# Editing a minibinder against the endoribonuclease YbeY

YbeY is a bacterial endoribonuclease involved in the maturation of ribosomal RNA. The site considered here combines several strands with a helical stretch rich in arginine, and offers a mix of hydrophobic, polar and charged side chains.

The target sequence is: MGSRSRGNQIAVASAGVRVPLGAKLLRQIVEAVLEKERKSGAMVNLTFLSAGRMRSLHRRAFGRSSLTDVIAFSLAHGGTVVGDIYICPQVARKNAKELGVRFREEIVRLVVHGTLHVLGYDHPEGEARQRSPMWLRQERYVRSLAS

The starting binder, a helical design of 94 residues, is: MEALDKLNEKQREIAFLSFFLVLKNSLKAVEKAEDPKEYILDAYKEHLGIQAEANIDYTEEEKDLFVAVIKELLEAMSDDEFKELKKVMKKYSR

Co-folded model of the target and the binder:
Amino acid sequence: MGSRSRGNQIAVASAGVRVPLGAKLLRQIVEAVLEKERKSGAMVNLTFLSAGRMRSLHRRAFGRSSLTDVIAFSLAHGGTVVGDIYICPQVARKNAKELGVRFREEIVRLVVHGTLHVLGYDHPEGEARQRSPMWLRQERYVRSLAS
Amino acid sequence: MEALDKLNEKQREIAFLSFFLVLKNSLKAVEKAEDPKEYILDAYKEHLGIQAEANIDYTEEEKDLFVAVIKELLEAMSDDEFKELKKVMKKYSR
Repeated sequence: MGSRSRGNQIAVASAGVRVPLGAKLLRQIVEAVLEKERKSGAMVNLTFLSAGRMRSLHRRAFGRSSLTDVIAFSLAHGGTVVGDIYICPQVARKNAKELGVRFREEIVRLVVHGTLHVLGYDHPEGEARQRSPMWLRQERYVRSLAS
Repeated sequence: MEALDKLNEKQREIAFLSFFLVLKNSLKAVEKAEDPKEYILDAYKEHLGIQAEANIDYTEEEKDLFVAVIKELLEAMSDDEFKELKKVMKKYSR
């Protein structure tokens, strides 16, 4: 049974796709990141999308036709963190195979990544991404939460 | 408007914050659209529909009320006000 720590509200949904973690665990992962980042009162929606819906969202938001693994949006209004995280499990499964990690671990990584973006973290594009403070922070969380 | 009066304070906050997120997420498409206000209202409807399909709790009545509130907001907004809102979404909400 999930609980609301610090008054954070976390909604998890799948739009007709299979996800290798249950909604309770997914909420706990987002909550754990928010707690370690000392956030309360946050409102976060985590939605898993089919490839078609993710492609449509990517086009709508950024004018791009390519498929991507995660898109995160945030709005800080009146001190309240509000964010949406969209993840495509189909791309995550492909990433996991290419990286030699379990599908579940890659999903955790994308959830952590999206949550950090909602909190205002960012990173450069390309290879410098993996040396960024955000990436290093992400990987610490992944080691803790995916084990 | 009557739709706004039917929402409690938390529902109103969610309706407007959801709209601002959708606008931020759709800025490039809005700039290309033949009818930008119609485009963003349709994008808002799609956003709410995705969340409803994914079991995030919106009744059909709540969805309809959120859409009605945002439609009236867009109709009341001048072209200059809408342009200014887009600038704010680009600058301060990243």

Nothing here has been assayed, so every structure and every effect on binding is a prediction. Each step makes one edit to the binder and compares the result with the incumbent, the best design so far.

## Step 1: E46K

Glu46, in the binder's third helix, becomes lysine. The starting design has no reliable placement on the target, so none of its residues has known contacts. With E46K, the predicted association seems to deteriorate. The variant cannot be placed either, though an added positive charge may be a poor match for an arginine-rich site.

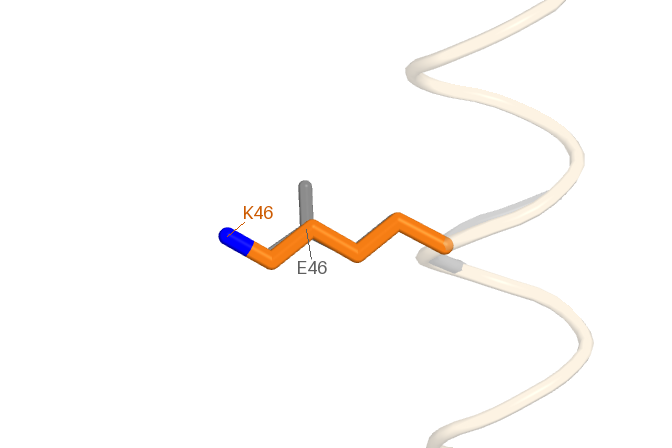
E46K, with the old binder laid onto the new pose and the old side chain in gray and the new in orange; target residues, blue in these close-ups, are too distant to appear. These views use one predicted model apiece and draw its polar contacts as dashes; the description keeps to bonds found in a majority of the models.

## Step 2: L21Y

Leu21, in the binder's second helix and without known partners, becomes tyrosine. This variant is predicted to engage the target less strongly than the incumbent. Its position remains uncertain, so no contact explains the loss.

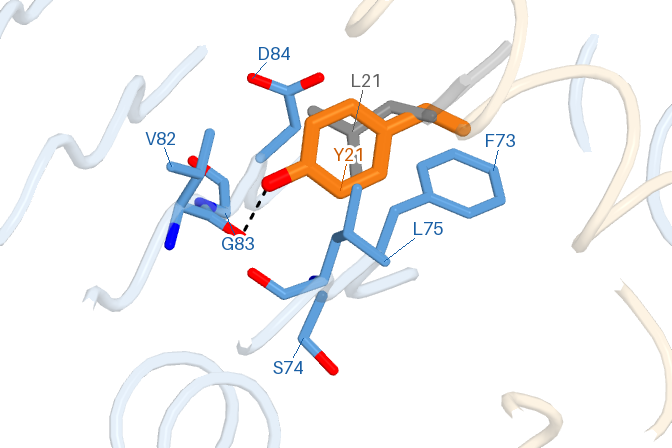
L21Y with target residues including Phe73, Ser74 and Leu75.

## Step 3: Y39W

Tryptophan replaces the binder's Tyr39, a third-helix residue with no assigned contacts. The predicted affinity falls. No dependable complex emerges, and it is only a guess that the larger ring is harder to accommodate.

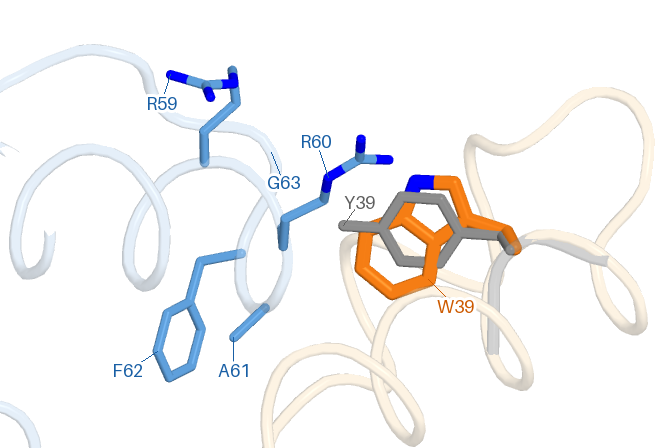
Y39W, with the old binder laid onto the new pose, beside target residues Arg59 to Gly63.

## Step 4: S26D

Ser26 of the binder's second helix, also without known partners, becomes aspartate. The edit is worth noting because it impairs predicted binding. The docking stays unresolved, and the added negative charge brings no evident benefit despite the target's arginines.

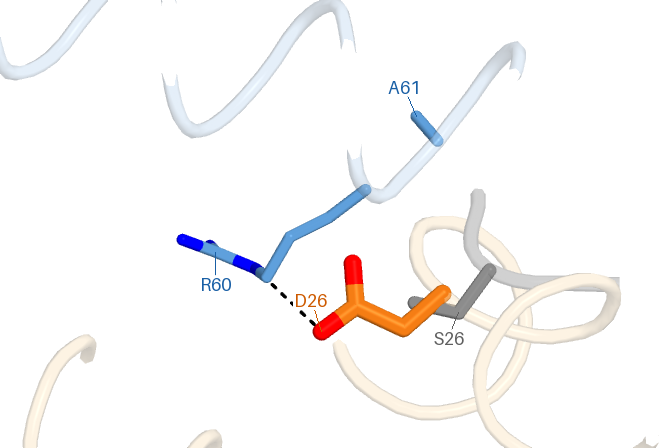
S26D with the target's Arg60 and Ala61.

## Step 5: A43R

The binder's Ala43, in the third helix and with no established contacts, becomes arginine. The modelled association seems to weaken. Arg43 has no trustworthy contacts either, but its bulk or its positive charge could be responsible.

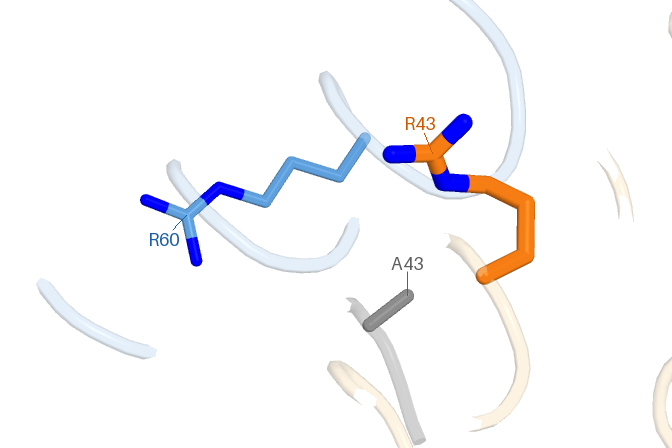
A43R with the target's Arg60.

## Step 6: L17F

Phenylalanine replaces Leu17 in the binder's second helix, where no partners are yet defined. The variant is expected to engage the target about as strongly as the incumbent. Phe17 does settle against the target's Met43, Asn45 and Val82, a partly hydrophobic patch that could suit a ring. Identifiable contacts need not mean a better design, however, and the edit is not carried forward.

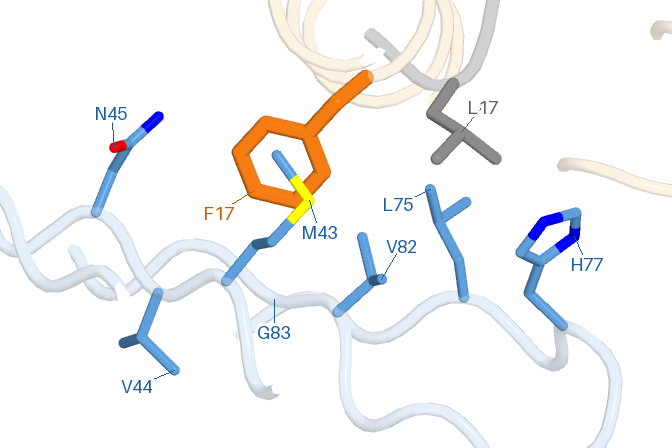
L17F with target residues including Met43, Asn45 and Val82.

## Step 7: L21Q

The binder's Leu21, still without assigned contacts, now becomes the polar glutamine. Predicted affinity goes down. The complex remains ill defined, but losses with both tyrosine and glutamine suggest that leucine's shape or nonpolar character matters.

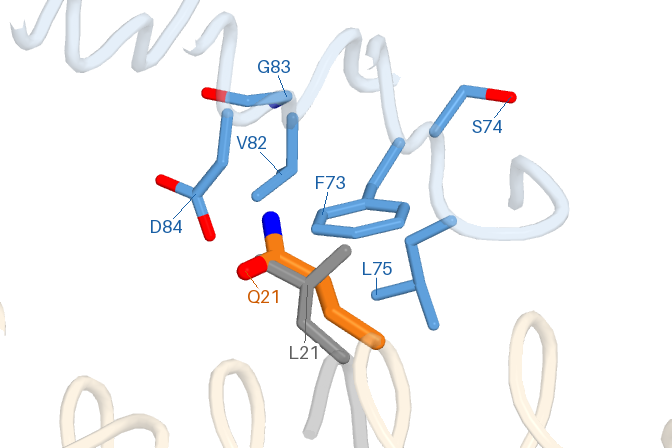
L21Q with target residues including Phe73, Ser74 and Leu75.

## Step 8: Q51S

Gln51, in the binder's third helix and with no known partner, is shortened to serine. This edit impairs modelled binding. Serine can still form hydrogen bonds but has less reach, a possible cause that the uncertain placement cannot confirm.

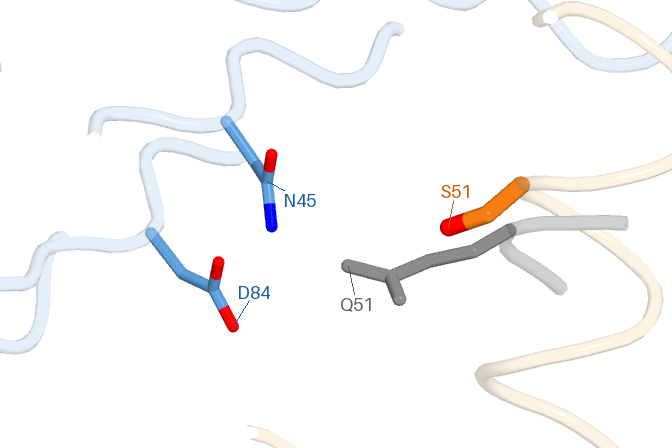
Q51S with the target's Asn45 and Asp84.

## Step 9: E53D

The binder's Glu53, another third-helix residue without defined contacts, becomes aspartate. The predicted association seems to hold. The variant still has no settled position, and keeping the charge may be why little changes. The incumbent retains glutamate.

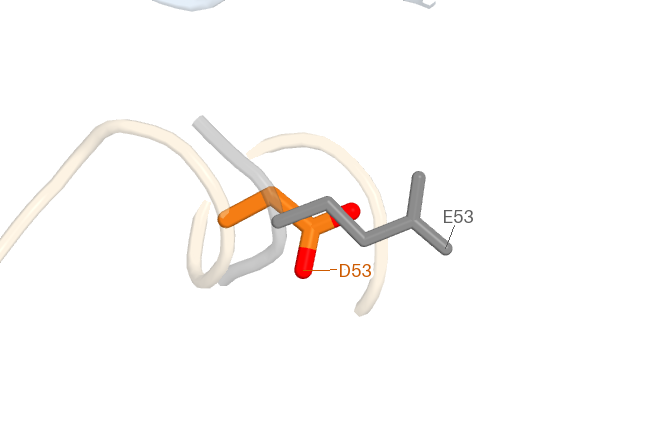
E53D, with the old binder laid onto the new pose and no target residue near enough to draw.

## Step 10: Y39D

Aspartate replaces the binder's Tyr39, whose partners remain unknown. The variant is predicted to engage the target less strongly than the incumbent. There are no reliable contacts to interpret, although together with Y39W this hints that the position favors a ring of moderate size.

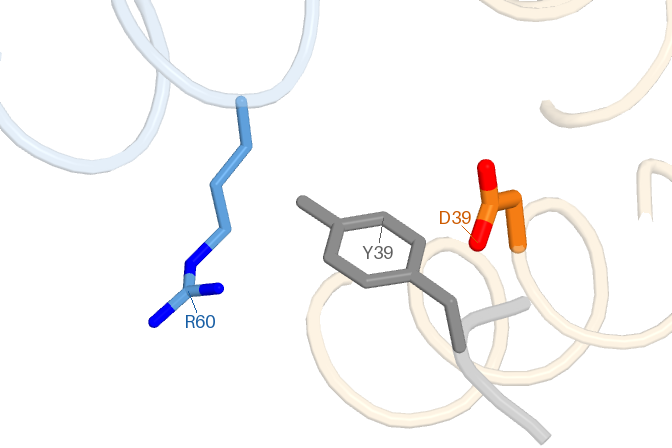
Y39D with the target's Arg60.

## Step 11: L21W

The binder's Leu21, as yet without known contacts, is enlarged to tryptophan. Computed affinity drops, and the docking is again unresolved. Since tryptophan is hydrophobic too, leucine's advantage probably involves size and shape as well.

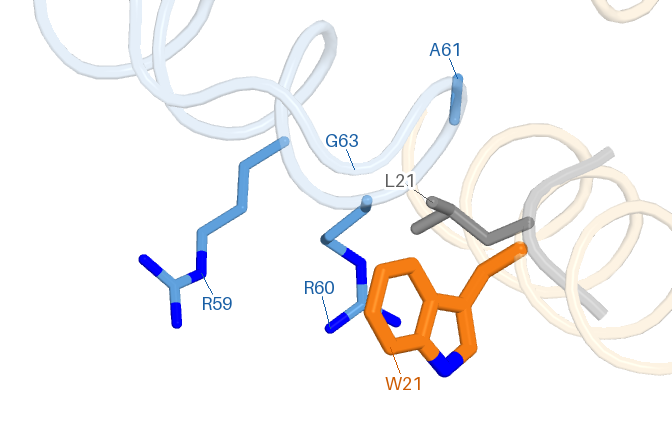
L21W, with the old binder laid onto the new pose, beside the target's Arg59, Arg60, Ala61 and Gly63.

## Step 12: N25D

Asn25, in the binder's second helix and without assigned partners, becomes aspartate. The edit deserves a look because it impairs predicted binding with almost no change in shape. No credible complex forms, but the chemistry points to the new charge or the lost hydrogen-bond donor.

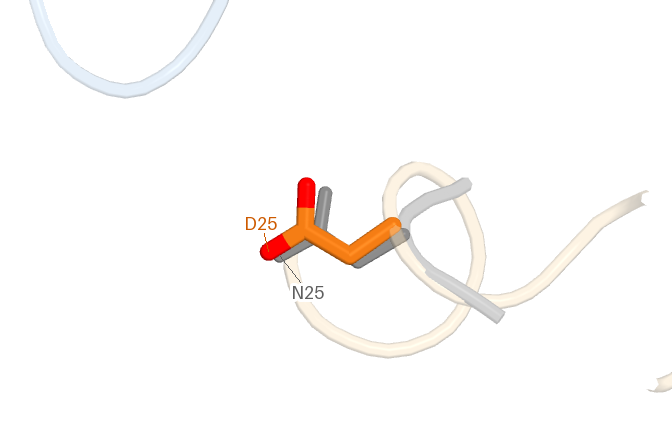
N25D, with the old binder laid onto the new pose and no target residue close enough to show.

## Step 13: D42G

Asp42, in the binder's third helix and with no known contacts, becomes glycine. The predicted association seems to improve greatly, and this variant becomes the incumbent.

The binder now has a defined position, yet Gly42 only grazes the target's Arg60, which does not explain so large a gain. Glycine usually destabilizes helices, and aspartate might be expected to suit a nearby arginine. One possibility is that removing the side chain lets the helix approach closely enough for other residues to engage.

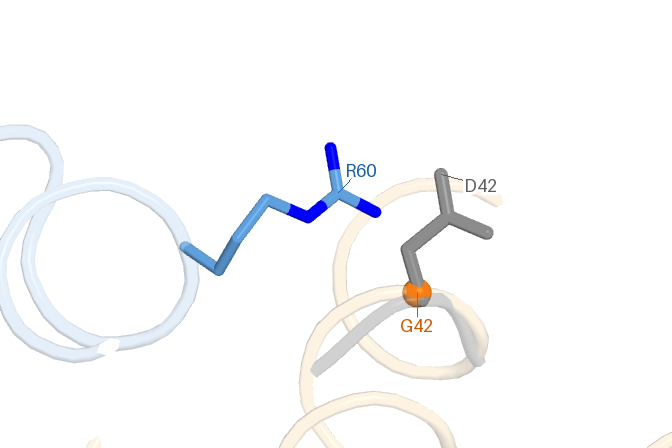
D42G, with the old binder laid onto the new pose, beside the target's Arg60.

## Step 14: H47N

Asparagine replaces His47 in the binder's third helix. In the incumbent, this histidine hydrogen-bonds to the target's Asp84 and Tyr86 and rests against the tyrosine. The variant is predicted to engage the target far less strongly, and it loses its defined placement. Asparagine is shorter and has no ring, so it probably cannot supply the same combination of hydrogen bonding and packing. His47 stays.

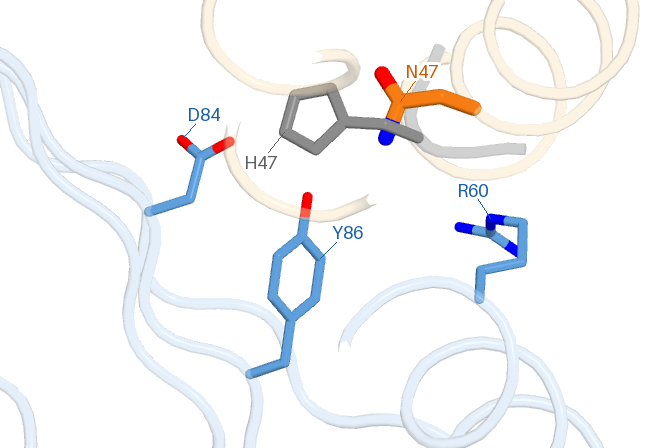
H47N with the target's Arg60, Asp84 and Tyr86.

## Step 15: D57N

The binder's Asp57, a loop residue in only light contact with the target's Asn45, becomes asparagine. Predicted affinity rises, and D57N joins D42G in the incumbent.

Asn57 likewise just brushes the target's Asn45. The new contacts lie elsewhere: the binder's His47 now packs against the target's Phe73, and the binder's Ile56 against the target's Thr47. Removing the charge may let the loop and adjoining helix sit more snugly on the strands.

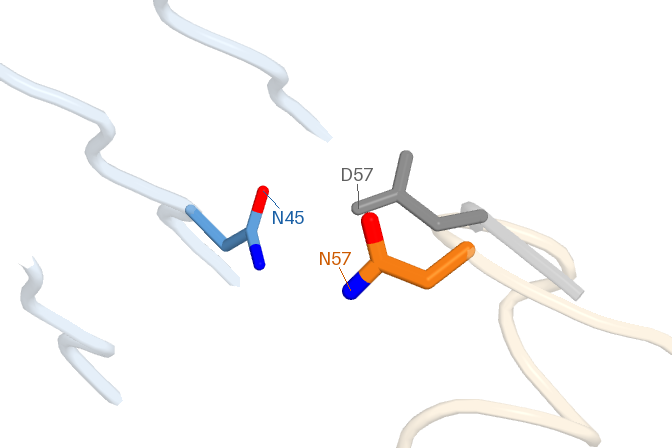
D57N with the target's Asn45.

## Step 16: N25E

Glutamate replaces the binder's Asn25, which in the incumbent lies against the target's Phe73 and hydrogen-bonds to the backbone of its Ser74. This edit severely impairs predicted binding and is discarded. The binder can no longer be placed with confidence. Both acids tried here lose the amide donor and introduce a negative charge, which plausibly fits poorly beside an aromatic ring and the target's backbone.

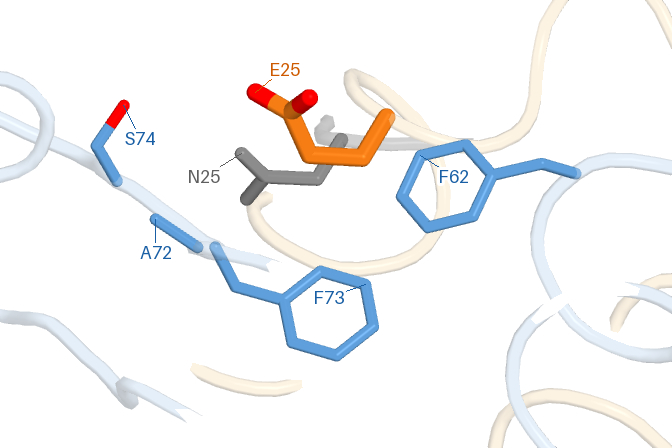
N25E with the target's Phe62, Ala72, Phe73 and Ser74.

## Step 17: Y39F

The binder's Tyr39, which now hydrogen-bonds to the target backbone at Arg59, Arg60 and Gly63, loses its hydroxyl to become phenylalanine. The predicted association seems to improve, and the edit is kept.

Phe39 packs against the target's Ala61 and Gly63, and the binder's Ala43 gains a contact with that same Ala61. Closer nonpolar packing appears to outweigh the lost hydrogen bonds. A ring of this size may fit where tryptophan is too large and aspartate too small and polar, although those two were tried before the binder had a defined position.

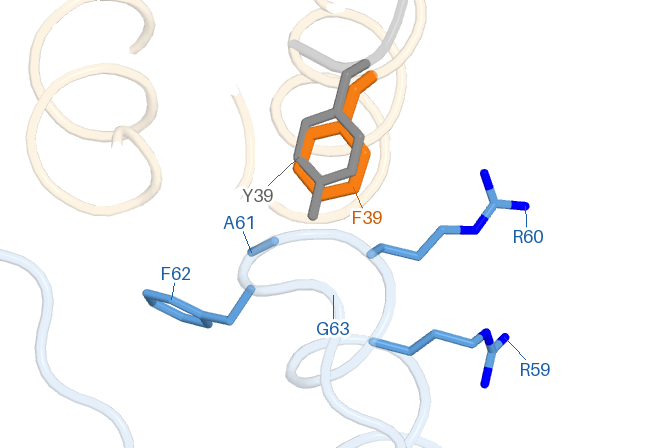
Y39F with target residues Arg59 to Gly63.

## The resulting design

The best design carries Y39F/D42G/D57N. It is predicted to bind far better than the starting design, with a confidently modelled interface.

Its sequence is: MEALDKLNEKQREIAFLSFFLVLKNSLKAVEKAEDPKEFILGAYKEHLGIQAEANINYTEEEKDLFVAVIKELLEAMSDDEFKELKKVMKKYSR

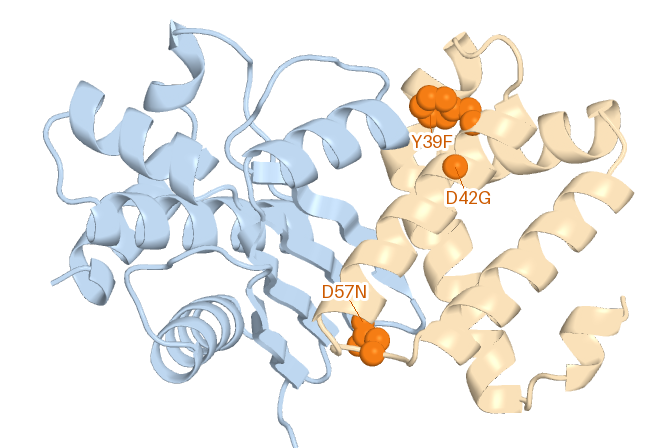
The whole complex, with the target in pale blue, the binder in pale orange and side chains that differ from the start as orange spheres.

## What this target wants from a binder

The predictions favor two binder helices spanning the target's strands and its arginine-rich helix. On the binder's third helix, His47 has strong support as an anchor, packing against the target's Phe73 and Tyr86 while hydrogen-bonding to Asp84 and Tyr86. The binder's Gln51 also hydrogen-bonds to Tyr86, and its Ile50 fills a hydrophobic patch made by the target's Leu49, Leu57 and Tyr86. Acidic side chains suit binder positions 46 and 53, where glutamates form a hydrogen bond to the target's Ser56 and a salt bridge with its Arg53, respectively.

On the binder's second helix, the predictions favor leucine at 21, lying against the target's Phe73, Ser74 and Leu75, and a neutral amide at 25. The binder's Lys24 adds hydrogen bonds to Ser74, though this position was never varied. Near the target's Arg60 to Gly63, the preferred binder residues are phenylalanine at 39, glycine at 42, alanine at 43 and serine at 26, which hydrogen-bonds to the backbone of Ala61. In the binder's loop, asparagine is favored over aspartate at 57.

The predictions argue against acids at binder positions 25, 26, 39 and 42, arginine at 43, lysine at 46, tryptophan at 39, large rings or glutamine at 21, and shortening the side chains at 47 or 51. Many of these comparisons come from poorly placed complexes, so their structural explanations remain tentative. Overall, the favored binder fits closely, using small residues and nonpolar packing near the target's helix and placing its acids selectively.